The target is a STAS/SEC14 domain-containing protein from Bacteroidota.

Target sequence: MTQALEHHLSLSFGEITVYNDYVYTIMNEGITVQPNFNDILLAVAEIYYSDREFVYITHRINSYSIDPIIYLETSKIKNLKGFIAVCPNKSLIESFRVEKLFFNKPFAVYQTLDEALKYKEKLLSGEH

Starting nanobody, numbered sequentially: EVQLVESGGGLVQAGGSLRLSCVASGITLDNKFLAWYRQPPGNERDWVATIAEEKTAYADSVKGRFTVSRDNAKNTLYLQMNSLEPEDTATYYCWDLTDDIWGQGTLVTVSS

This is the structural model for those sequences.
């Protein structure tokens, strides 16, 4: 499934790609996601998604750390419908168990981007 | 040498206005994801506003009072702050998010 690319941002901690109905991130190897990431994501939501709903997809190609409490603030973003992690490494999927507890909206993990994109469509259509 | 230098801070009475400037050297601000943050005394650094291309976003606490803008010819990021209140007292920082470069900050004090 092909989505139109609207914007691409290369940042010190990773990459953010803005598509029409989802934001896609790849964090750099070895970083720790800081609490101000929520401010960045809120700014992206206000700038690019102010008139529509969107989904956050993160592709965990690299190893990085995140304090799960960050997800509490992330889930408060009004037009964000859900969070999807693409985690190709099966052995790491169990690690999302704790992260899911902090996110008060749909939180899914898949091994492939194609699966994530299919679930994104369900979230945006109102299906679960 | 790459630098972001903030200026325009100072003491102002509640209800007043200030315009902050952030001048870049060694890089261009054109096409950058740029932000203003502030750190109130004794508190964490808070997001204030972001500008990306022609679009802007604001924290709820400053919407309608603050305006972020960019002048590419002068390589400068601005923050126009109107209707200032004591709660706006903070050190204000500019951040080039694209290049991950921070300024050193400029102090704004709002007296009642």

All structures and binding outcomes here are computed predictions, and none is measured.

Q: The starting binder has no reliable pose, so its contacts are unknown. Does mutating alanine 57 to tyrosine in CDR2 and leucine 97 to tyrosine in CDR3 improve predicted binding, or is it a liability?

A: It's a predicted liability, and both mutations are dropped. There is still no reliable pose to explain why.

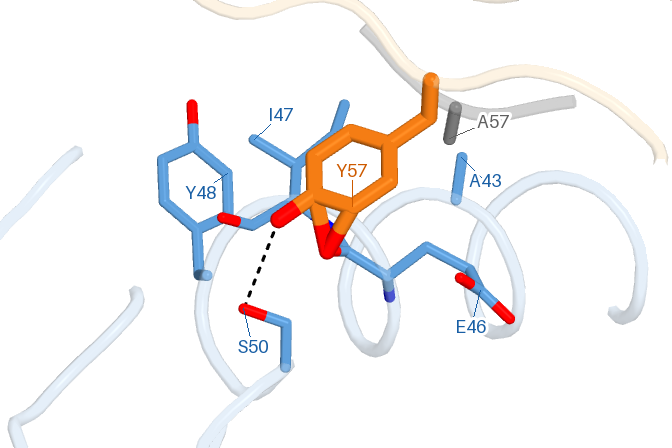
Alanine 57 to tyrosine near target Glu46 and Ile47, with the old side chain gray, the new orange and target residues blue. These views use one predicted model apiece and draw its polar contacts as dashes; only those that persist from model to model count as bonds in the text.

Q: Again with no contacts to go on, state whether alanine 52 to leucine in CDR2 plus tryptophan 95 to valine in CDR3 is favourable or unfavourable for predicted binding.

A: Strongly favourable, and this mutant becomes the parent sequence. A definite pose emerges, with Leu52 against target Leu9 and Tyr48, while Val95 makes no lasting contact. Leucine may supply a hydrophobic anchor, but either mutation could be responsible.

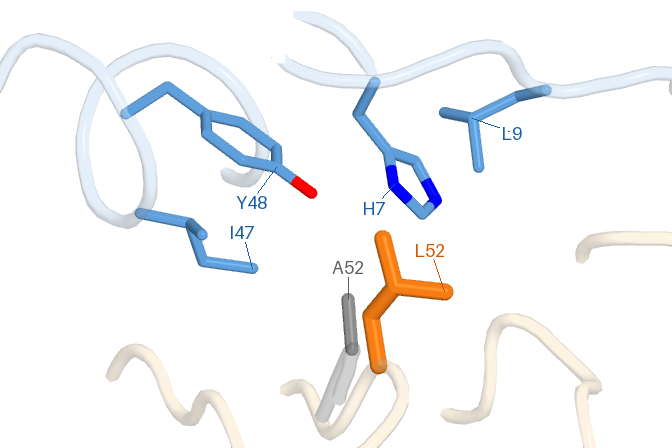
Alanine 52 to leucine, beside target Leu9 and Tyr48.

Q: Binder Leu52 rests on target Leu9 and Tyr48. In CDR3, Thr98 touches target Leu11 and shares a backbone hydrogen bond with Ser12. Does leucine 52 to threonine plus threonine 98 to lysine hurt predicted binding?

A: Yes, badly, so the parent sequence stays. The pose becomes uncertain again. A smaller, more polar residue at 52 may weaken the anchor, though the lysine could also contribute.

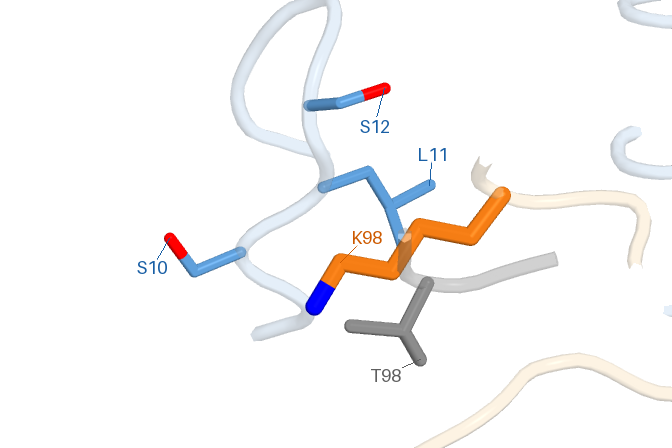
Threonine 98 to lysine, with target Ser10, Leu11 and Ser12.

Q: Binder Ala57 lies against Glu46 and Ile47 on a target helix. Is alanine 57 to tryptophan expected to improve binding, or is it a liability?

A: It's a severe liability in the prediction, leaving no trustworthy pose. The indole ring is probably too large for a spot so close to the helix.

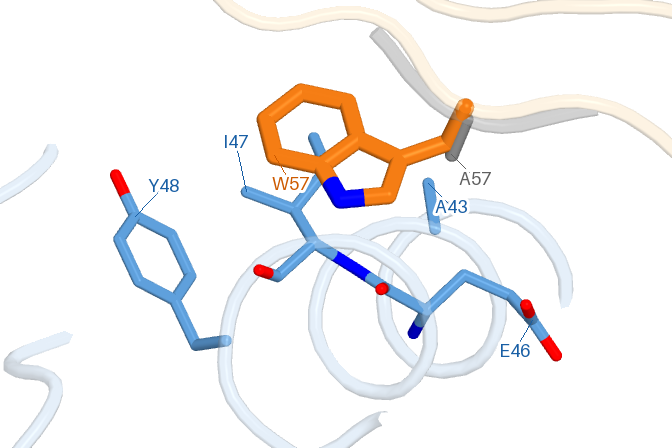
Alanine 57 to tryptophan, overlaid on the earlier pose near target Ala43, Glu46 and Ile47.

Q: In CDR1, Phe33 contacts target Leu9, Leu11, Ile40 and Ala43. State whether phenylalanine 33 to methionine is favourable or unfavourable for modelled binding.

A: Strongly favourable, and it is kept. Met33 retains only target Ile40, and binder Asp60 nears the like-charged target Glu46, so the contacts don't explain the gain. Perhaps a flexible hydrophobic chain fits more easily than a rigid ring.

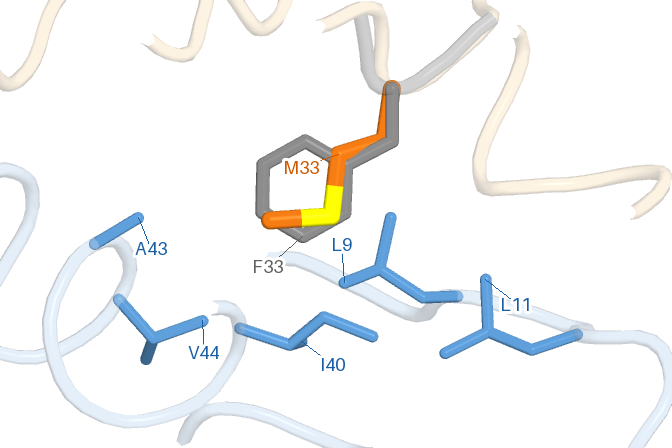
Phenylalanine 33 to methionine, among target Leu9, Leu11, Ile40 and Ala43.

Q: In CDR2, Glu53 leans on target His7, while binder Thr98 still engages target Leu11 and Ser12. Does glutamate 53 to threonine plus threonine 98 to leucine hurt predicted binding?

A: Yes, it hurts. Leu98 reaches target Leu11 and Ile40 but loses the backbone bond, and Thr53 only grazes His7. Despite new packing elsewhere, framework Tyr37 and Trp47 stop packing against target Asp39. These losses may outweigh the gains.

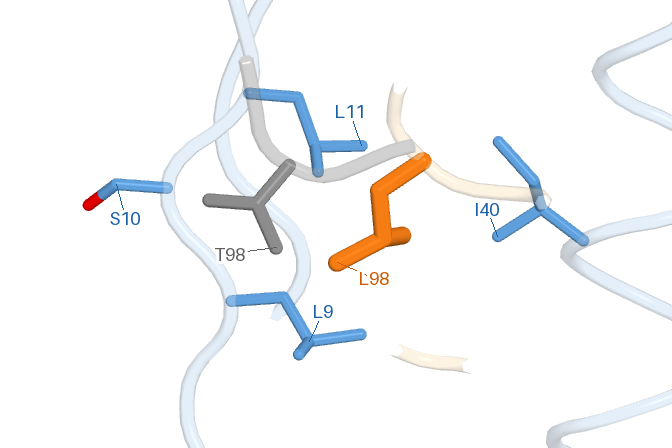
Threonine 98 to leucine, near target Leu11 and Ile40.

Q: Binder Ala57 now nestles against target Ala43, Glu46 and Ile47. Does alanine 57 to serine improve computed binding, or is it a liability?

A: It's a large liability. Ser57 hydrogen-bonds to Glu46 but gives up Ala43 and Ile47. The bond probably fails to repay the lost nonpolar packing and the cost of removing water from a hydroxyl.

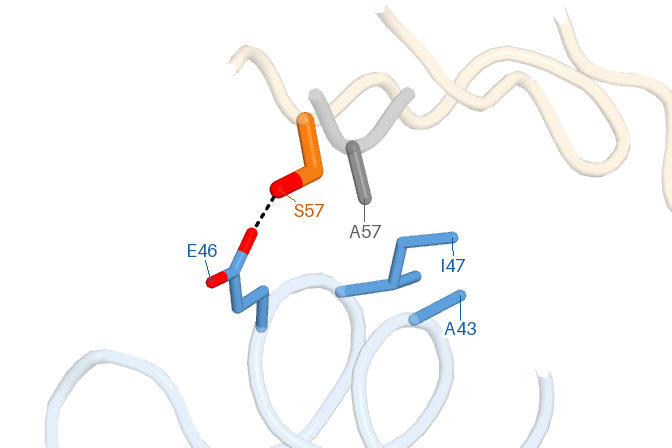
Alanine 57 to serine, with target Ala43, Glu46 and Ile47.

Q: Given the same Ala57 contacts, state whether alanine 57 to leucine is favourable or unfavourable for predicted binding.

A: Very unfavourable. Leu57 keeps target Ala43 and Glu46 but loses Ile47, and binder Trp47 and Thr50 lose target Leu42 and Ala43, respectively. Together, the mutants at 57 suggest that its side chain must be both small and nonpolar.

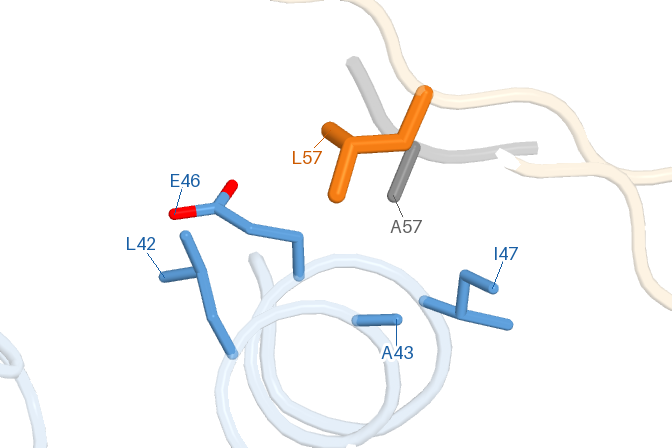
Alanine 57 to leucine, with target Leu42, Ala43, Glu46 and Ile47.

Q: Binder Thr98 touches target Leu11 and bonds to the Ser12 backbone. Does threonine 98 to valine hurt modelled binding?

A: Yes. Val98 keeps Leu11 but loses the bond, and among other shifts binder Met33 leaves target Ile40 and binder Leu52 leaves target Leu9. Valine nearly matches threonine's shape, so the hydroxyl may help position the loop.

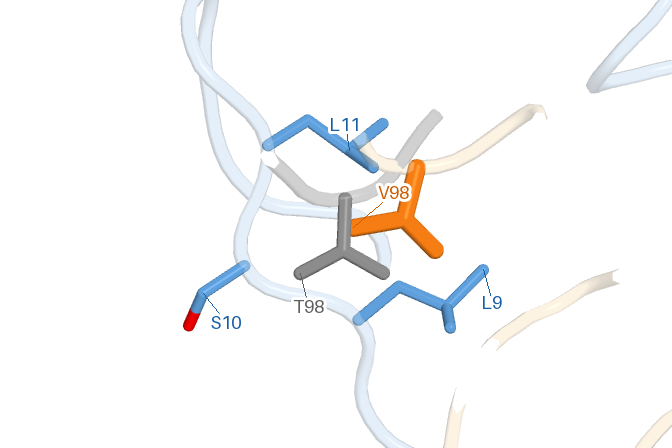
Threonine 98 to valine, beside target Leu9, Ser10 and Leu11.

Q: In CDR2, the Tyr58 backbone hydrogen-bonds to target Glu46, while binder Leu97 touches target Ile40. Does tyrosine 58 to proline plus leucine 97 to isoleucine improve predicted binding, or is it a liability?

A: It improves predicted binding, and both join the parent sequence. Ile97 keeps Ile40, Pro58 has no stable contact, and binder Asp60 is no longer close to Glu46. Reduced charge repulsion may help, though neither mutation is tested alone.

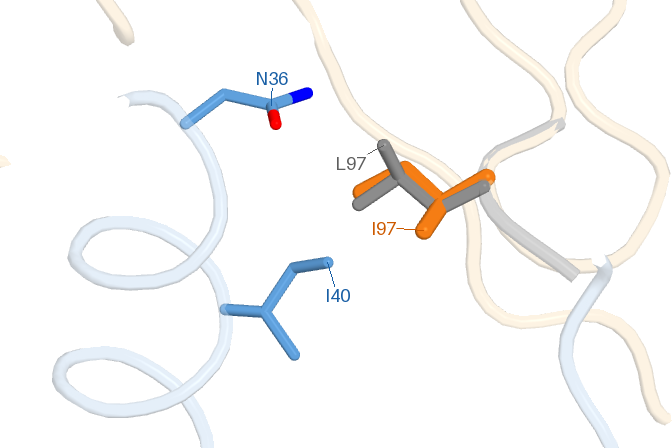
Leucine 97 to isoleucine, near target Asn36 and Ile40.

Q: Thr56 in CDR2 brushes target Glu46 and Ile47, and Asp100 in CDR3 brushes target Ser12. Is threonine 56 to asparagine plus aspartate 100 to tyrosine favourable or unfavourable for computed binding?

A: Very unfavourable. Asn56 grazes Ile47 and Tyr100 gains target Asn36. However, binder Trp47 trades target Asp39 and Ala43 for Glu46, and binder Glu53 loses a hydrogen bond to target His7, suggesting a poorer overall fit.

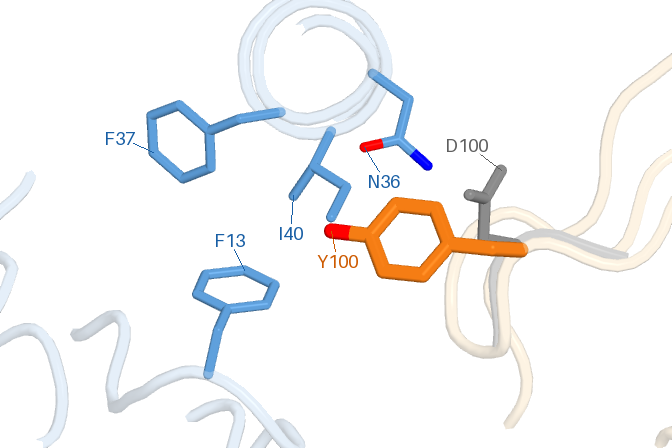
Aspartate 100 to tyrosine near target Asn36 and Phe37, with the old binder overlaid on the new pose.

Q: In CDR2, Lys55 lies on target Ile47, while binder Thr98 now only skims target Ser10, Leu11 and Ser12. Does lysine 55 to tyrosine plus threonine 98 to methionine hurt predicted binding?

A: Yes, greatly. Tyr55 covers target Ile47 and Tyr48, and Met98 meets Leu11, but framework Tyr37 and Trp47 lose their packing against target Asp39. Bulkier loops may gain contacts at the framework's expense.

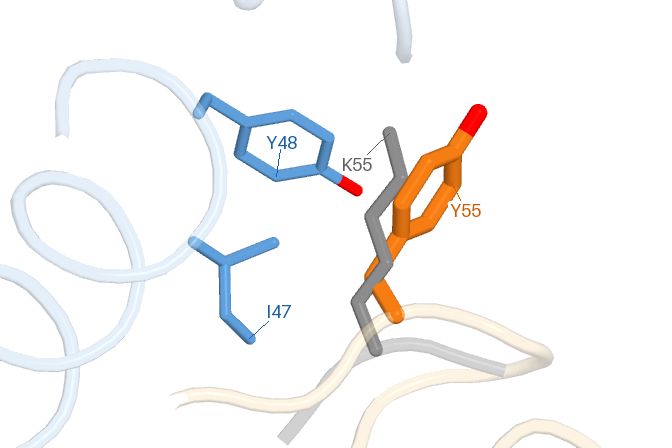
Lysine 55 to tyrosine, beside target Ile47 and Tyr48.

Q: In CDR2, Thr50 touches target Ala43, and Leu52 touches target His7, Leu9 and Tyr48. Does threonine 50 to alanine plus leucine 52 to aspartate improve modelled binding, or is it a liability?

A: It's a major liability. Asp52 hydrogen-bonds to His7 and Tyr48 but loses Leu9, and Ala50 hardly reaches the helix. Placing a charge in a largely hydrophobic patch and thinning the packing may both be costly.

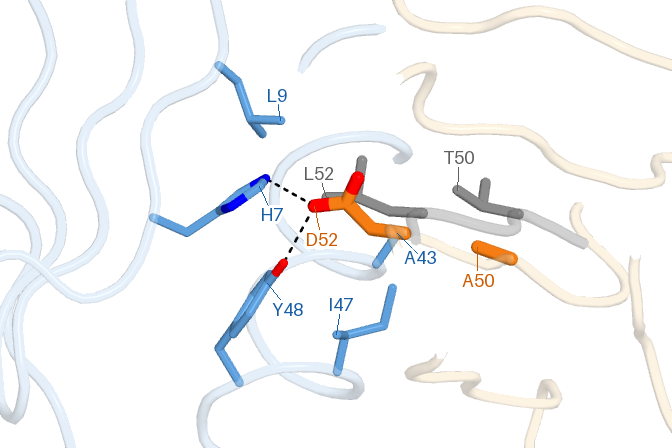
Leucine 52 to aspartate and threonine 50 to alanine, with target His7, Ala43 and Tyr48.

Q: Binder Leu52 has those same three partners, and Thr98 skims the target around Leu11. State whether leucine 52 to methionine plus threonine 98 to isoleucine is favourable or unfavourable for predicted binding.

A: Very unfavourable. Ile98 contacts target Leu11 and Ile40, but Met52 keeps only Tyr48, and binder Trp47 again leaves target Asp39 and Ala43. Shape seems to matter as well as hydrophobicity.

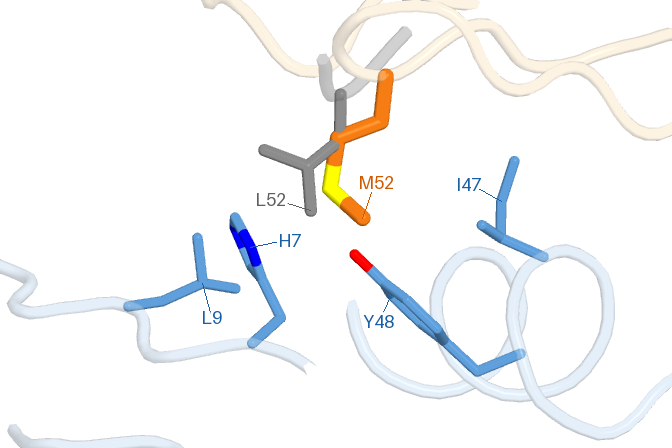
Leucine 52 to methionine, among target His7, Leu9 and Tyr48.

Q: Binder Glu53 hydrogen-bonds to target His7, which Leu52 touches along with Leu9 and Tyr48. Does leucine 52 to serine plus glutamate 53 to serine hurt computed binding?

A: Yes, it hurts. Both serines hydrogen-bond to Tyr48, and binder Thr98 regains its backbone bond with target Ser12. These bonds apparently cannot replace the contacts with His7 and Leu9.

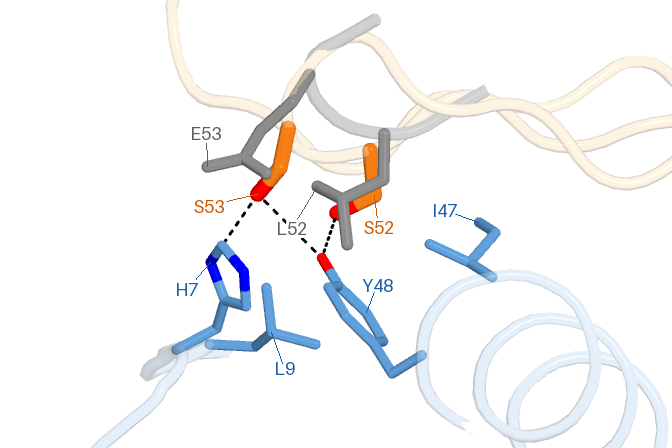
Leucine 52 to serine and glutamate 53 to serine, near target His7, Leu9 and Tyr48.

Q: Binder Leu52 still spans target His7, Leu9 and Tyr48, and Thr98 grazes target residues 10 to 12. Does leucine 52 to valine plus threonine 98 to aspartate improve predicted binding, or is it a liability?

A: It's a liability. Asp98 contacts target Leu11 and bonds to the Ser12 backbone, but Val52 touches only target Ile47. Valine may be too short to bridge strand and helix.

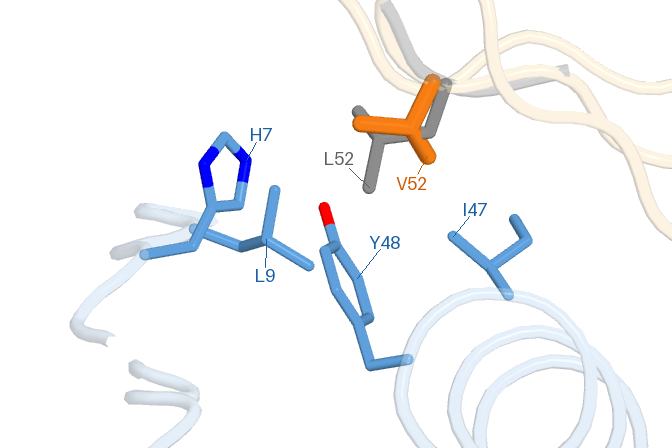
Leucine 52 to valine, with target Leu9, Ile47 and Tyr48.

Q: Binder Met33 and Thr50 rest on target Ile40 and Ala43, respectively. Is methionine 33 to glutamate plus threonine 50 to serine favourable or unfavourable for modelled binding?

A: Unfavourable. Glu33 leaves Ile40 for target Leu9 and hydrogen-bonds to His7, while binder Glu53 loses its own bond there. Ser50 scarcely reaches Ala43. Lost nonpolar contact at both positions is a plausible cause.

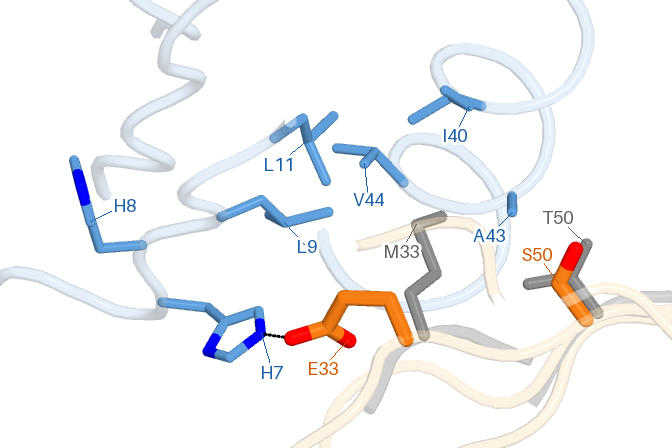
Methionine 33 to glutamate and threonine 50 to serine, with target His7, Leu9, Ile40 and Ala43.

Q: Binder Thr50 sits on target Ala43, and Thr98 lies loosely by target Leu11 and its neighbours. Does threonine 50 to asparagine plus threonine 98 to alanine hurt predicted binding?

A: Yes, severely. Asn50 contacts target Ala43 and Ile47, and Ala98 meets Leu11. The cost may lie elsewhere, as binder Trp47 slips off target Asp39 and Ala43 and binder Glu53 loses its bond to target His7.

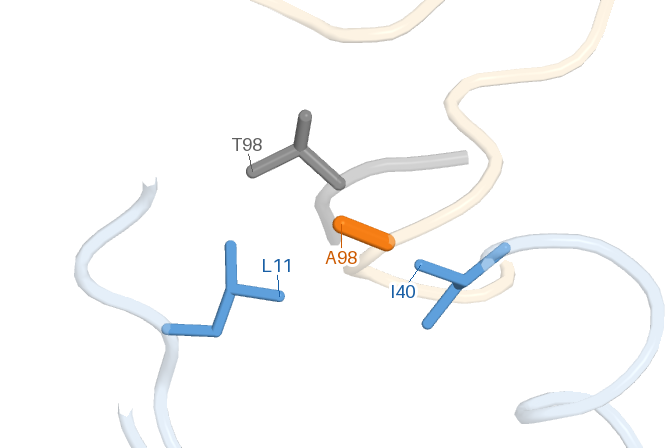
Threonine 98 to alanine near target Leu11 and Ile40, with the old binder overlaid on the new pose.

The best design, predicted to bind far better than the start, carries phenylalanine 33 to methionine, alanine 52 to leucine, tyrosine 58 to proline, tryptophan 95 to valine and leucine 97 to isoleucine.

Final sequence: EVQLVESGGGLVQAGGSLRLSCVASGITLDNKMLAWYRQPPGNERDWVATILEEKTAPADSVKGRFTVSRDNAKNTLYLQMNSLEPEDTATYYCVDITDDIWGQGTLVTVSS

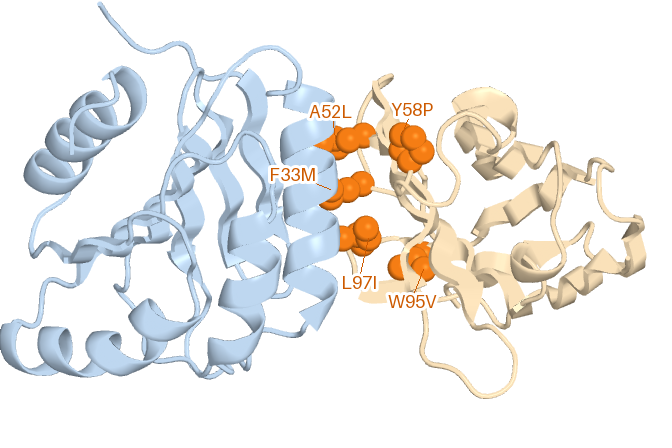
The final complex, with the target pale blue, the binder pale orange and mutated side chains as orange spheres.

The predictions favour closely fitted nonpolar side chains along the target's helix and neighbouring strand. Binder position 52 suits a leucine spanning target His7, Leu9 and Tyr48, and position 57 a small alanine against target Ala43, Glu46 and Ile47. Flexible Met33 and branched Ile97 cover target Ile40, while Thr50 and Lys55 rest on target Ala43 and Ile47, respectively. Framework Trp47 lays its aromatic side chain across target Asp39, Leu42 and Ala43. Polar links complete the modelled interface: binder Tyr37 and Glu53 hydrogen-bond to target Asp39 and His7, respectively, and binder Lys63 forms a salt bridge with target Glu46.

The predictions disfavour bulk or polarity at binder position 57 and phenylalanine at 33. Every mutant replacing Thr50, Leu52 or Thr98 also fares worse, though most carry two mutations. Extra hydrogen bonds or loop contacts are generally not expected to help when they cost existing hydrophobic packing or unseat the framework.